# A helical minibinder against a Solanales invertase inhibitor

The starting design is a 66-residue minibinder that lays its second and third helices across a largely helical face of the target, an invertase inhibitor from Solanales. All structures here are predicted, and every effect reflects a computed assessment of the interface, not a measurement.

Target sequence: MRNLFPILMLITNLALNNDNNNNNNNYNLIHATCRETPYYSLCLTTLQSDPRSNEVEGDDAITTLGLIMVDAVKSKSIEIMEKIKELEKSNPEWRAPLSQCYVAYNAVLRADVTVAVEALKKGVPKFAEDGMDDVVVEAQTCEYSFNYYNKLDFPISNLSREIIELSKVAKSIIRMLL

Starting binder: MVTYEDVLEILRSDPDARDLARDFLASLRPIAEGPSSDRRPLFNFVAELFLRRYRRAREWEEYLEQ

Predicted starting complex, target first:
Amino acid sequence: MRNLFPILMLITNLALNNDNNNNNNNYNLIHATCRETPYYSLCLTTLQSDPRSNEVEGDDAITTLGLIMVDAVKSKSIEIMEKIKELEKSNPEWRAPLSQCYVAYNAVLRADVTVAVEALKKGVPKFAEDGMDDVVVEAQTCEYSFNYYNKLDFPISNLSREIIELSKVAKSIIRMLL
Amino acid sequence: MVTYEDVLEILRSDPDARDLARDFLASLRPIAEGPSSDRRPLFNFVAELFLRRYRRAREWEEYLEQ
């Protein structure tokens, strides 16, 4: 009867070495990816907060990182739409520009993000790139509407900057698939 | 320059644009109810937004139909 202990030790050591190689590869990929984006720190924080980034490998790795970033754009747009609803209740004089903002961010959720996710899953990243460009246009539409109607400060200026930055990071990652 | 008549022709001739019709009308309503002077640039801006969104939707639908 052969002694199975050396074989078991070899299998365990191979599994541990494979885990270390995958962790180093994921770490290197995430950092190299984020260096190609205009907002390195935002990219890094966003990807590292999502458990999917710990399991990226092979031909799907960049697509997964793109999906994580598009999901971050989606989450930010939901936060912005909730803020718009609050501001409409508190500021009836802002109804006209806030209505434009609501339409704009509704288009982000129903079209730009939805198409981008499906396009990445179908392997047609050009449509996802267009979706991220359109998120920036929709954010600028909301700001333009306030500048037209309201001479006061733009009430969601910080949130608008945040979604624009996230969208530009997402675009940069998506362009690696073109 | 895109005009309101260009948008209305698209909405009349392409029934698949109807989801965008609600967004277009929602954008127009507060403009039409506001002060009348100097609204022309904002109307044109909304029409251009509609056309951009419409072109994106058509491109995606045409891909899906293949």
């Amino acid at each position: 009867m052969r002694n199975l202990f050396p074989i078991l030790m070899l299998i365990t050591n191979l599994a541990l070495n494979n885990d270390n190689n995958n962790n180093n590869n994921n770490y290197n990929l995430i950092h190299a990816t984020c260096r190609e984006t205009p907002y390195y720190s935002l990219c890094l924080t966003t990807l590292q907060s999502d458990p999917r980034s710990n399991e990226v490998e092979g031909d799907d790795a960049i697509t997964t990182l793109g999906l994580i970033m598009v999901d971050a754009v989606k989450s930010k747009s939901i936060e912005i739409m909730e803020k718009i609803k609050e501001l409409e209740k508190s500021n009836p004089e802002w109804r006209a520009p806030l209505s434009q903002c609501y339409v704009a961010y509704n288009a982000v959720l129903r079209a730009d993000v939805t198409v981008a996710v499906e396009a990445l899953k179908k392997g047609v990243p050009k449509f996802a790139e267009d979706g991220m460009d359109d998120v920036v246009v929709e954010a600028q539409t909301c700001e333009y509407s306030f500048n037209y109607y309201n001479k006061l400060d733009f009430p969601i200026s910080n949130l608008s900057r945040e979604i624009i930055e996230l969208s530009k990071v997402a675009k940069s990652i998506i362009r690696m698939l073109l | 320059m895109v005009t309101y008549e260009d948008v209305l022709e698209i909405l009349r001739s392409d029934p698949d644009a109807r989801d965008l019709a609600r967004d277009f009308l929602a954008s127009l309503r507060p403009i039409a109810e506001g002060p009348s002077s100097d609204r022309r640039p904002l109307f044109n801006f909304v029409a251009e937004l509609f056309l951009r969104r419409y072109r994106r939707a058509r491109e995606w639908e045409e891909y899906l139909e293949q």

Helix 3 of the binder makes the longest stretch of contact. At one end, its L42 and F45 rest on a patch formed by target T141, Y144, Y148 and Y149. In the middle, R52, R53 and R56 pair with an acidic strip of target D130, D134 and E138. At the other end, W60 and Y63 cover the surface around target F127. Helix 2 runs alongside, reaching from target R110 past V103 and Q100 to R95.

Each variant is made from the best design so far, the template, and compared with it.

## 1. R39F

The modelled interface is essentially unchanged by R39F. Binder R39 only grazes target Y148, and the phenylalanine finds no lasting partner despite the nearby aromatic ring. A salt bridge appears elsewhere, between binder D19 and target R110, but the starting design remains the template.

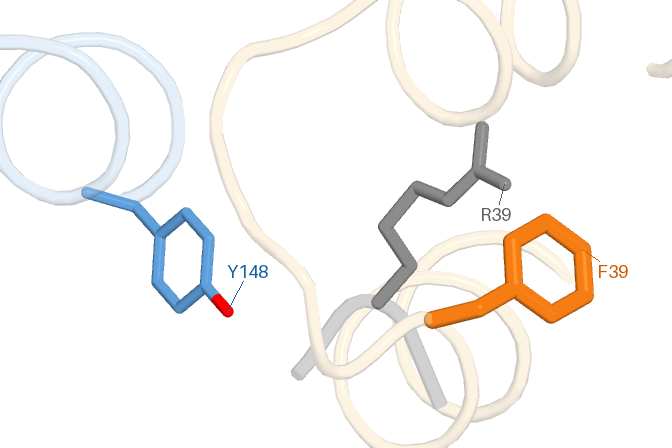
R39F beside target Y148, with the old side chain in gray, the new one in orange and target residues in blue. These views use one predicted model apiece and draw its polar contacts as dashes; the text goes by what most predictions agree on, which may be fewer bonds.

## 2. L42W/R53Y

With L42W/R53Y, the modelled interface deteriorates sharply. In the template, L42 lies against target Y148 and Y149, while R53 pairs with target E138. The variant cannot be placed reliably, so there are no new contacts to read. Added bulk, lost charge or both could be responsible.

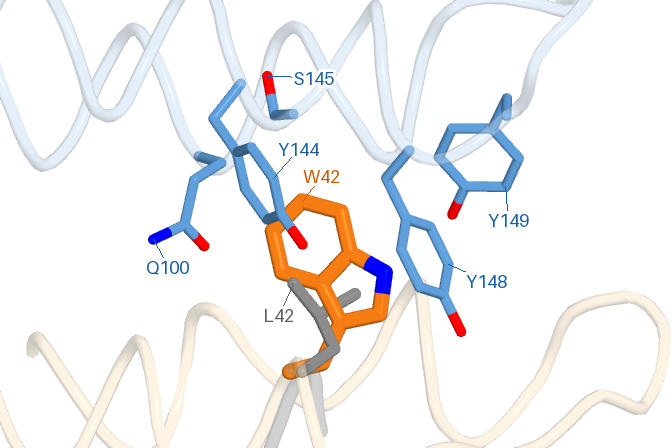
L42W among target Q100, Y144, S145, Y148 and Y149.

## 3. R53Y

On its own, R53Y also makes the modelled interface deteriorate severely. The tyrosine gives up the salt bridge to target E138 and leans on target A111. Other contacts rearrange, with binder P30 leaving target A96. This replacement is enough for a large loss, probably because a neutral ring cannot complement the acidic strip. Whether L42W is harmful remains open.

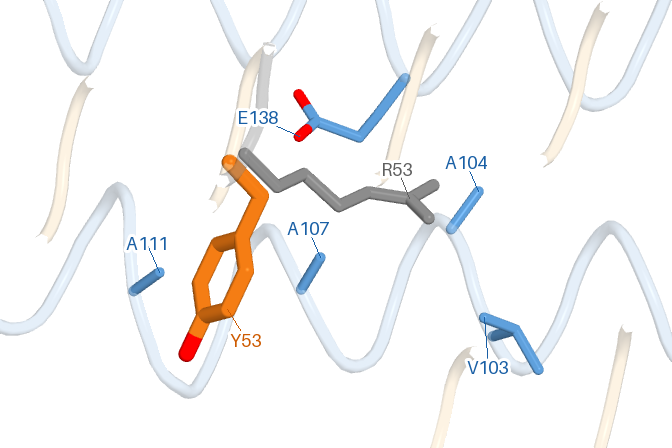
R53Y with target V103, A104, A107, A111 and E138.

## 4. P30A/R56Q

P30A/R56Q leaves the modelled interface about where it was, and is not kept. Alanine touches target A96 as proline did, and binder P35 picks up target Y149. Glutamine loses the salt bridges that R56 made to target D130 and D134. These seem more dispensable than the pairing at binder R53, unless P30A masks their loss.

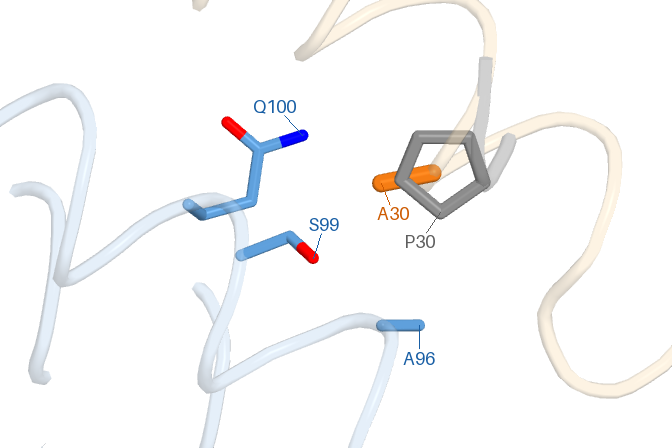
P30A next to target A96, S99 and Q100.

## 5. A26D/R53P

A large deterioration of the modelled interface follows A26D/R53P, and no dependable pose emerges. Proline removes the pairing with target E138 and, lacking a backbone amide hydrogen, is likely to disturb helix 3. Aspartate adds charge where binder A26 only brushed target S99 and V103. Either replacement could contribute.

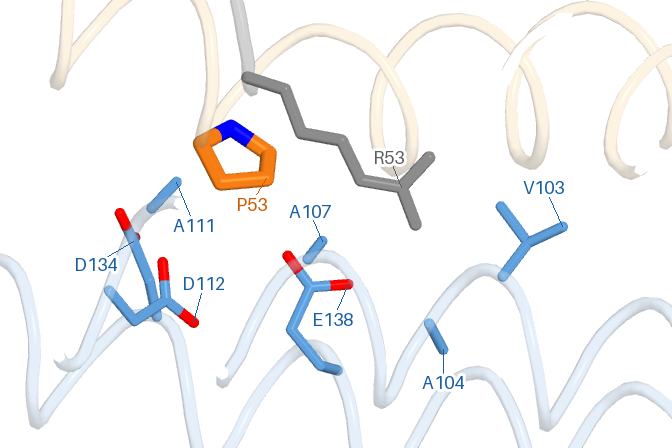
R53P amid target residues including A107, A111, D112, D134 and E138.

## 6. W60V

The modelled interface deteriorates drastically with W60V. The binder's tryptophan spans target V115, E118, A119 and F127, and without it the prediction settles on no trustworthy arrangement. Valine is presumably too short to cover that broad, mostly nonpolar surface, and its branched side chain is also less at home in a helix.

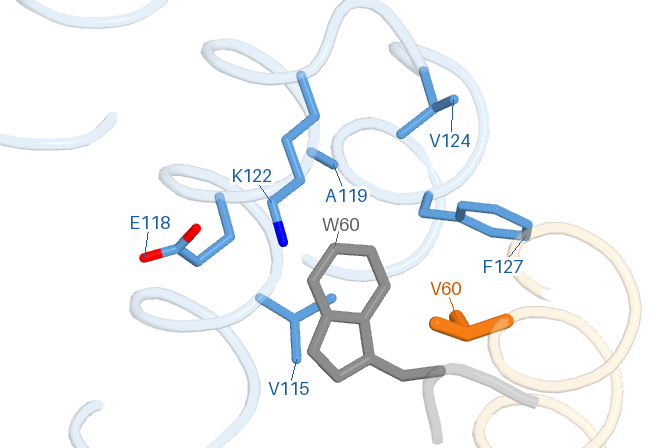
W60V facing target V115, E118, A119, K122, V124 and F127.

## 7. R29Y

R29Y makes no appreciable difference to the modelled interface. Binder R29 sits close to the like charge of target R95, and tyrosine removes that proximity without forming a stable contact of its own. Any repulsion may already be softened by binder E33, which pairs with the same target arginine. The template is still the starting design.

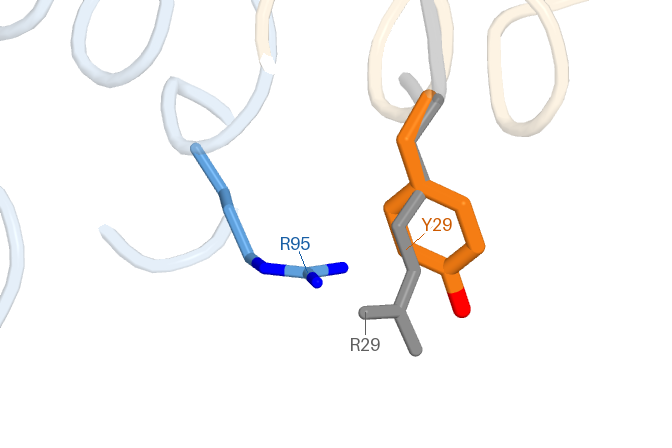
R29Y near target R95.

## 8. P30V/L49Q

With P30V/L49Q the modelled interface improves, and this variant becomes the template. Valine keeps the contact with target A96 and extends to S99. Glutamine only skims target V137 and T141, whereas leucine sat against T141. Binder S27 loses its backbone hydrogen bond to target Q100, and binder R29 is no longer close to target R95.

Removing a proline may let helix 2 settle better, and glutamine may suit the polar surroundings of the threonine. The replacements arrive together, so neither can take the credit.

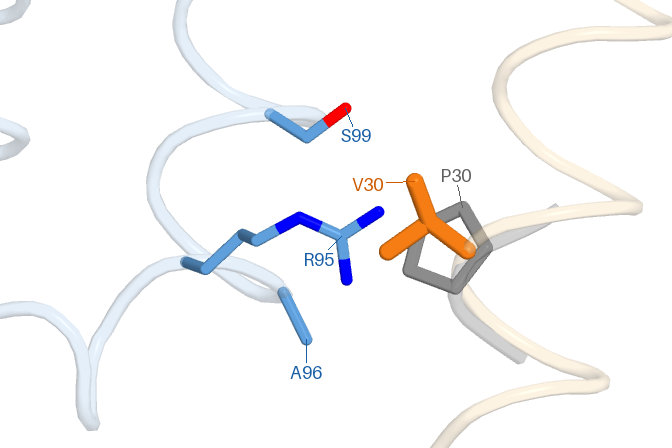
P30V alongside target R95, A96 and S99.

## 9. G34F

The modelled interface holds level with G34F, which is not carried forward. The binder's loop glycine has no persistent contact, while phenylalanine reaches target A96 and Y149. Binder Q49 gains a hydrogen bond to target T141, but binder D38 loses its backbone hydrogen bond to target Y148. The gains and the loss may cancel.

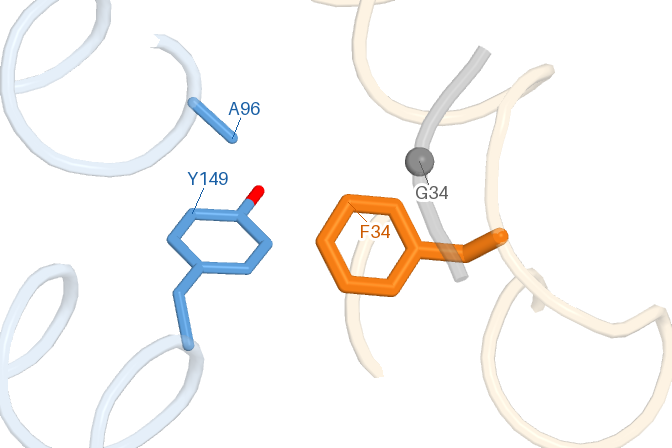
G34F with target A96 and Y149.

## 10. D19E

D19E is neutral for the modelled interface, so the template stands. The longer side chain turns a glancing contact with target R110 into a salt bridge, and binder L42 also meets target Y144. An ion pair at the rim, competing with water, plausibly adds little.

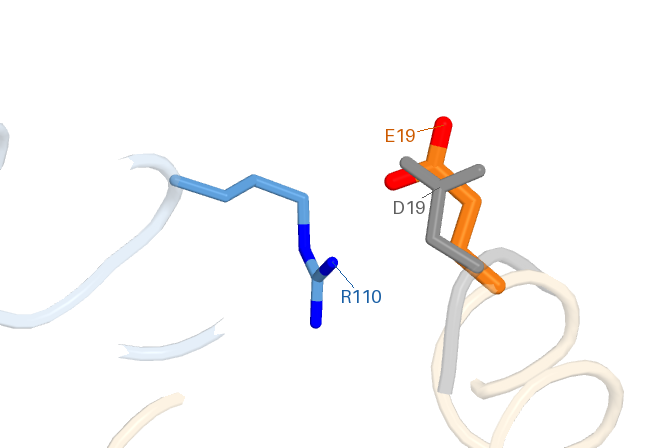
D19E opposite target R110.

## 11. D23N/S27L

Under D23N/S27L, the modelled interface deteriorates. In the template, D23 lies against target V103 and S27 hydrogen-bonds to target Q100. The asparagine now hydrogen-bonds to target Q100, E138 and T141, while the leucine contacts Q100, T141 and S145.

These contacts come with a shifted pose, which separates binder E33, D38 and L42 from target R95, Y148 and Y149, respectively. The new arrangement apparently gives up more than it gains.

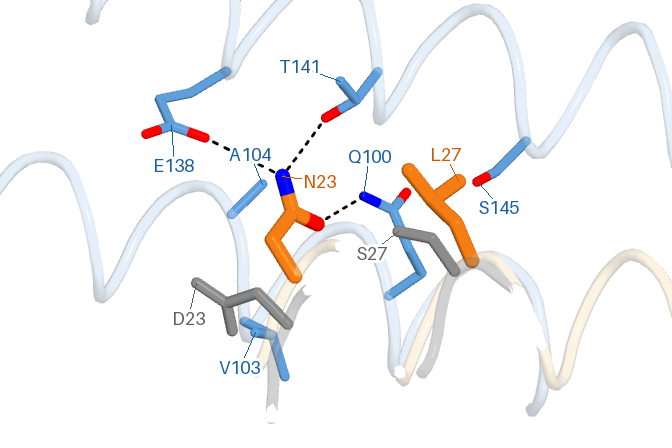
D23N/S27L with target Q100, V103, A104, E138, T141 and S145, with the old binder superimposed on the new pose.

## 12. S27R

S27R causes the modelled interface to deteriorate. Arginine trades the serine's hydrogen bond to target Q100 for packing against Q100 and V103 and a salt bridge to E138. Binder R53 also gains a bridge to target D112. Since E138 already pairs with binder R52 and R53, another arginine may simply crowd the site. Together with the previous variant, this suggests that a small polar residue suits binder position 27.

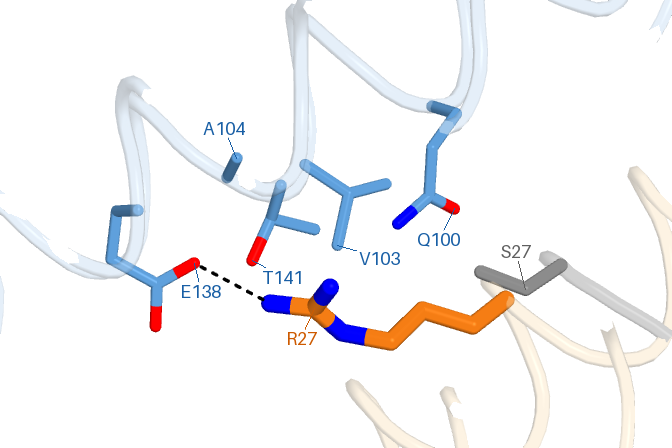
S27R among target Q100, V103, A104, E138 and T141.

## 13. V46A

Little happens to the modelled interface with V46A. Binder V46 is only just within reach of target Q100, and alanine makes no consistent contact. There appears to be little to lose here, and the template keeps its valine.

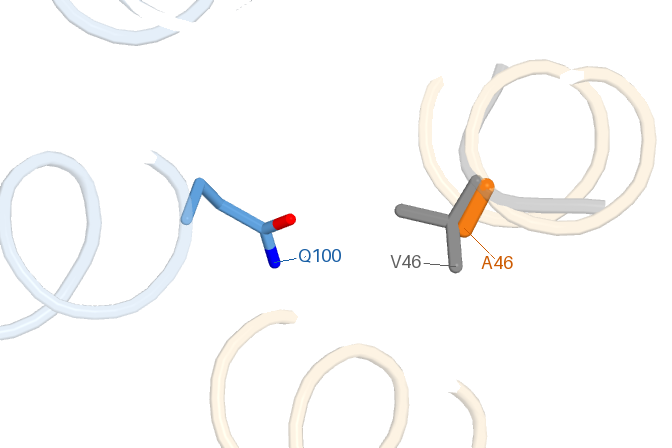
V46A near target Q100.

## 14. R52M/R56K

The pair R52M/R56K makes the modelled interface deteriorate. Methionine loses the salt bridges to target D134 and E138 and most of the contact with V137. Lysine holds target D134 but releases D130. Closer contact between binder Q49 and target T141 does not make up the difference. Because R56Q was tolerated in variant 4, R52M is the likelier cause, though no variant isolates it.

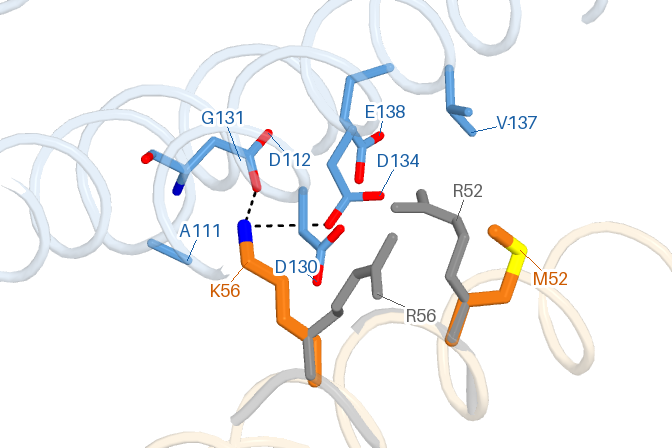
R52M/R56K facing target residues including D130, D134, V137 and E138.

## 15. V30W/Y63M

The modelled interface is much the same with V30W/Y63M, and neither replacement is kept. Tryptophan retains target A96, exchanges S99 for Q100, S145 and Y149, and forms a backbone hydrogen bond with Y149. Binder L42 loses that tyrosine, so one contact may merely displace another. Methionine covers target V124 and F127, as binder Y63 does.

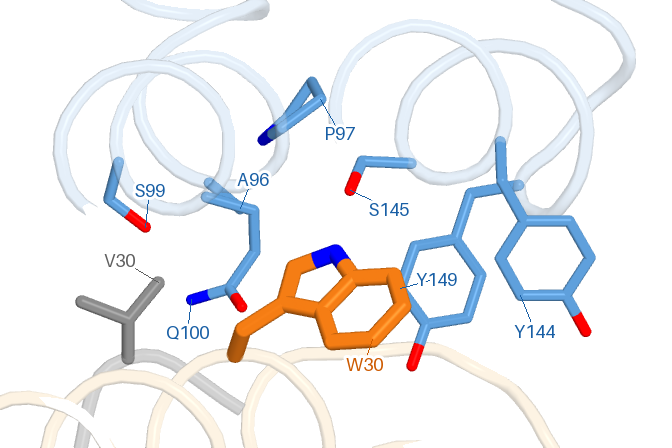
V30W amid target residues including A96, S99, Q100, S145 and Y149.

## 16. Y63F

Y63F keeps the modelled interface steady, and the template is unchanged. Phenylalanine sits on target V124 and F127 just as tyrosine does. The hydroxyl seems unnecessary, and the methionine in the previous variant likewise suggests that a sizeable nonpolar side chain is enough.

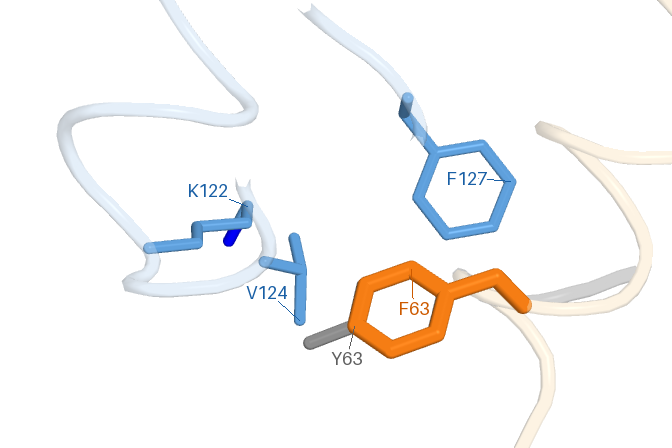
Y63F beside target K122, V124 and F127.

## 17. D38L

The modelled interface improves with D38L, which is carried forward. Aspartate made a backbone hydrogen bond to target Y148, whereas leucine lies against Y149. Binder F45 now reaches target Y148, and binder Q49 hydrogen-bonds to target T141. A nonpolar side chain probably suits these tyrosine rings better than a carboxylate does. The Q49 bond alone is an unlikely explanation, since it also appears with G34F without benefit.

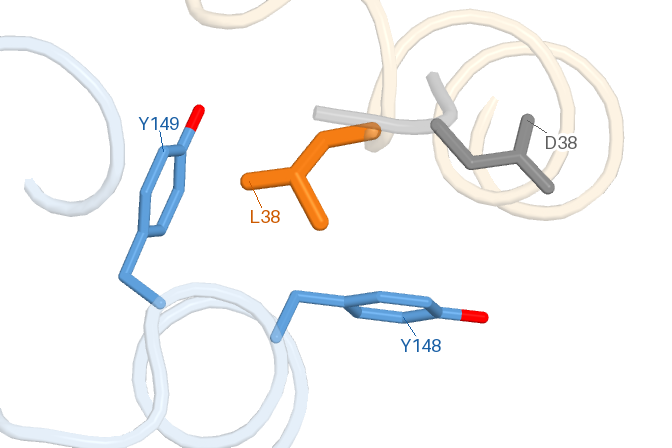
D38L next to target Y148 and Y149.

## The final design and what the target wants

The best design is variant 17, carrying P30V/L49Q/D38L. Its interface is confidently predicted and greatly improved over the starting model.

Final binder: MVTYEDVLEILRSDPDARDLARDFLASLRVIAEGPSSLRRPLFNFVAEQFLRRYRRAREWEEYLEQ

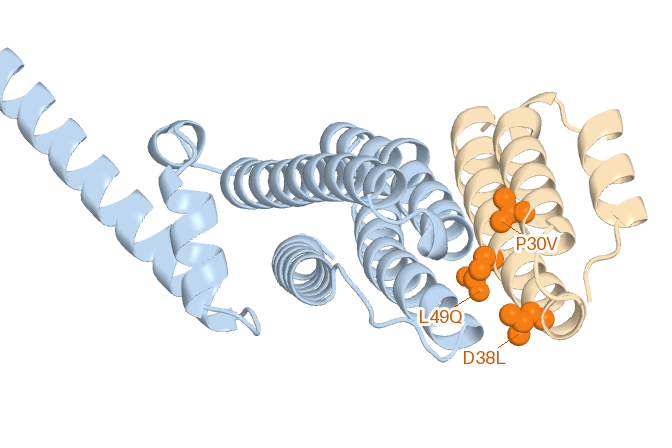
The whole final complex, with the target in pale blue, the binder in pale orange and side chains that differ from the start as orange spheres.

The predictions favor a helix 3 whose chemistry follows the target's surface. The patch around target V115, A119 and F127 calls for a broad side chain, tryptophan, at binder position 60, while tyrosine, phenylalanine or methionine can serve at 63. The acidic strip calls for arginine at binder 53 and probably 52, with 56 apparently more forgiving. The target's tyrosine cluster is best met by nonpolar residues, here binder L38, L42 and F45.

On helix 2, the predictions favor a small hydrogen-bonding residue at 27, facing target Q100. They also favor valine at binder 30, against target A96, in combination with glutamine at 49, beside target T141.

They argue against shrinking binder W60 to valine, removing the positive charges facing target E138, or putting a bulky residue at binder 27. Extra contacts at binder 19 and 34 bring no predicted gain, and new contacts that come with a shift of the whole binder can leave the modelled interface worse.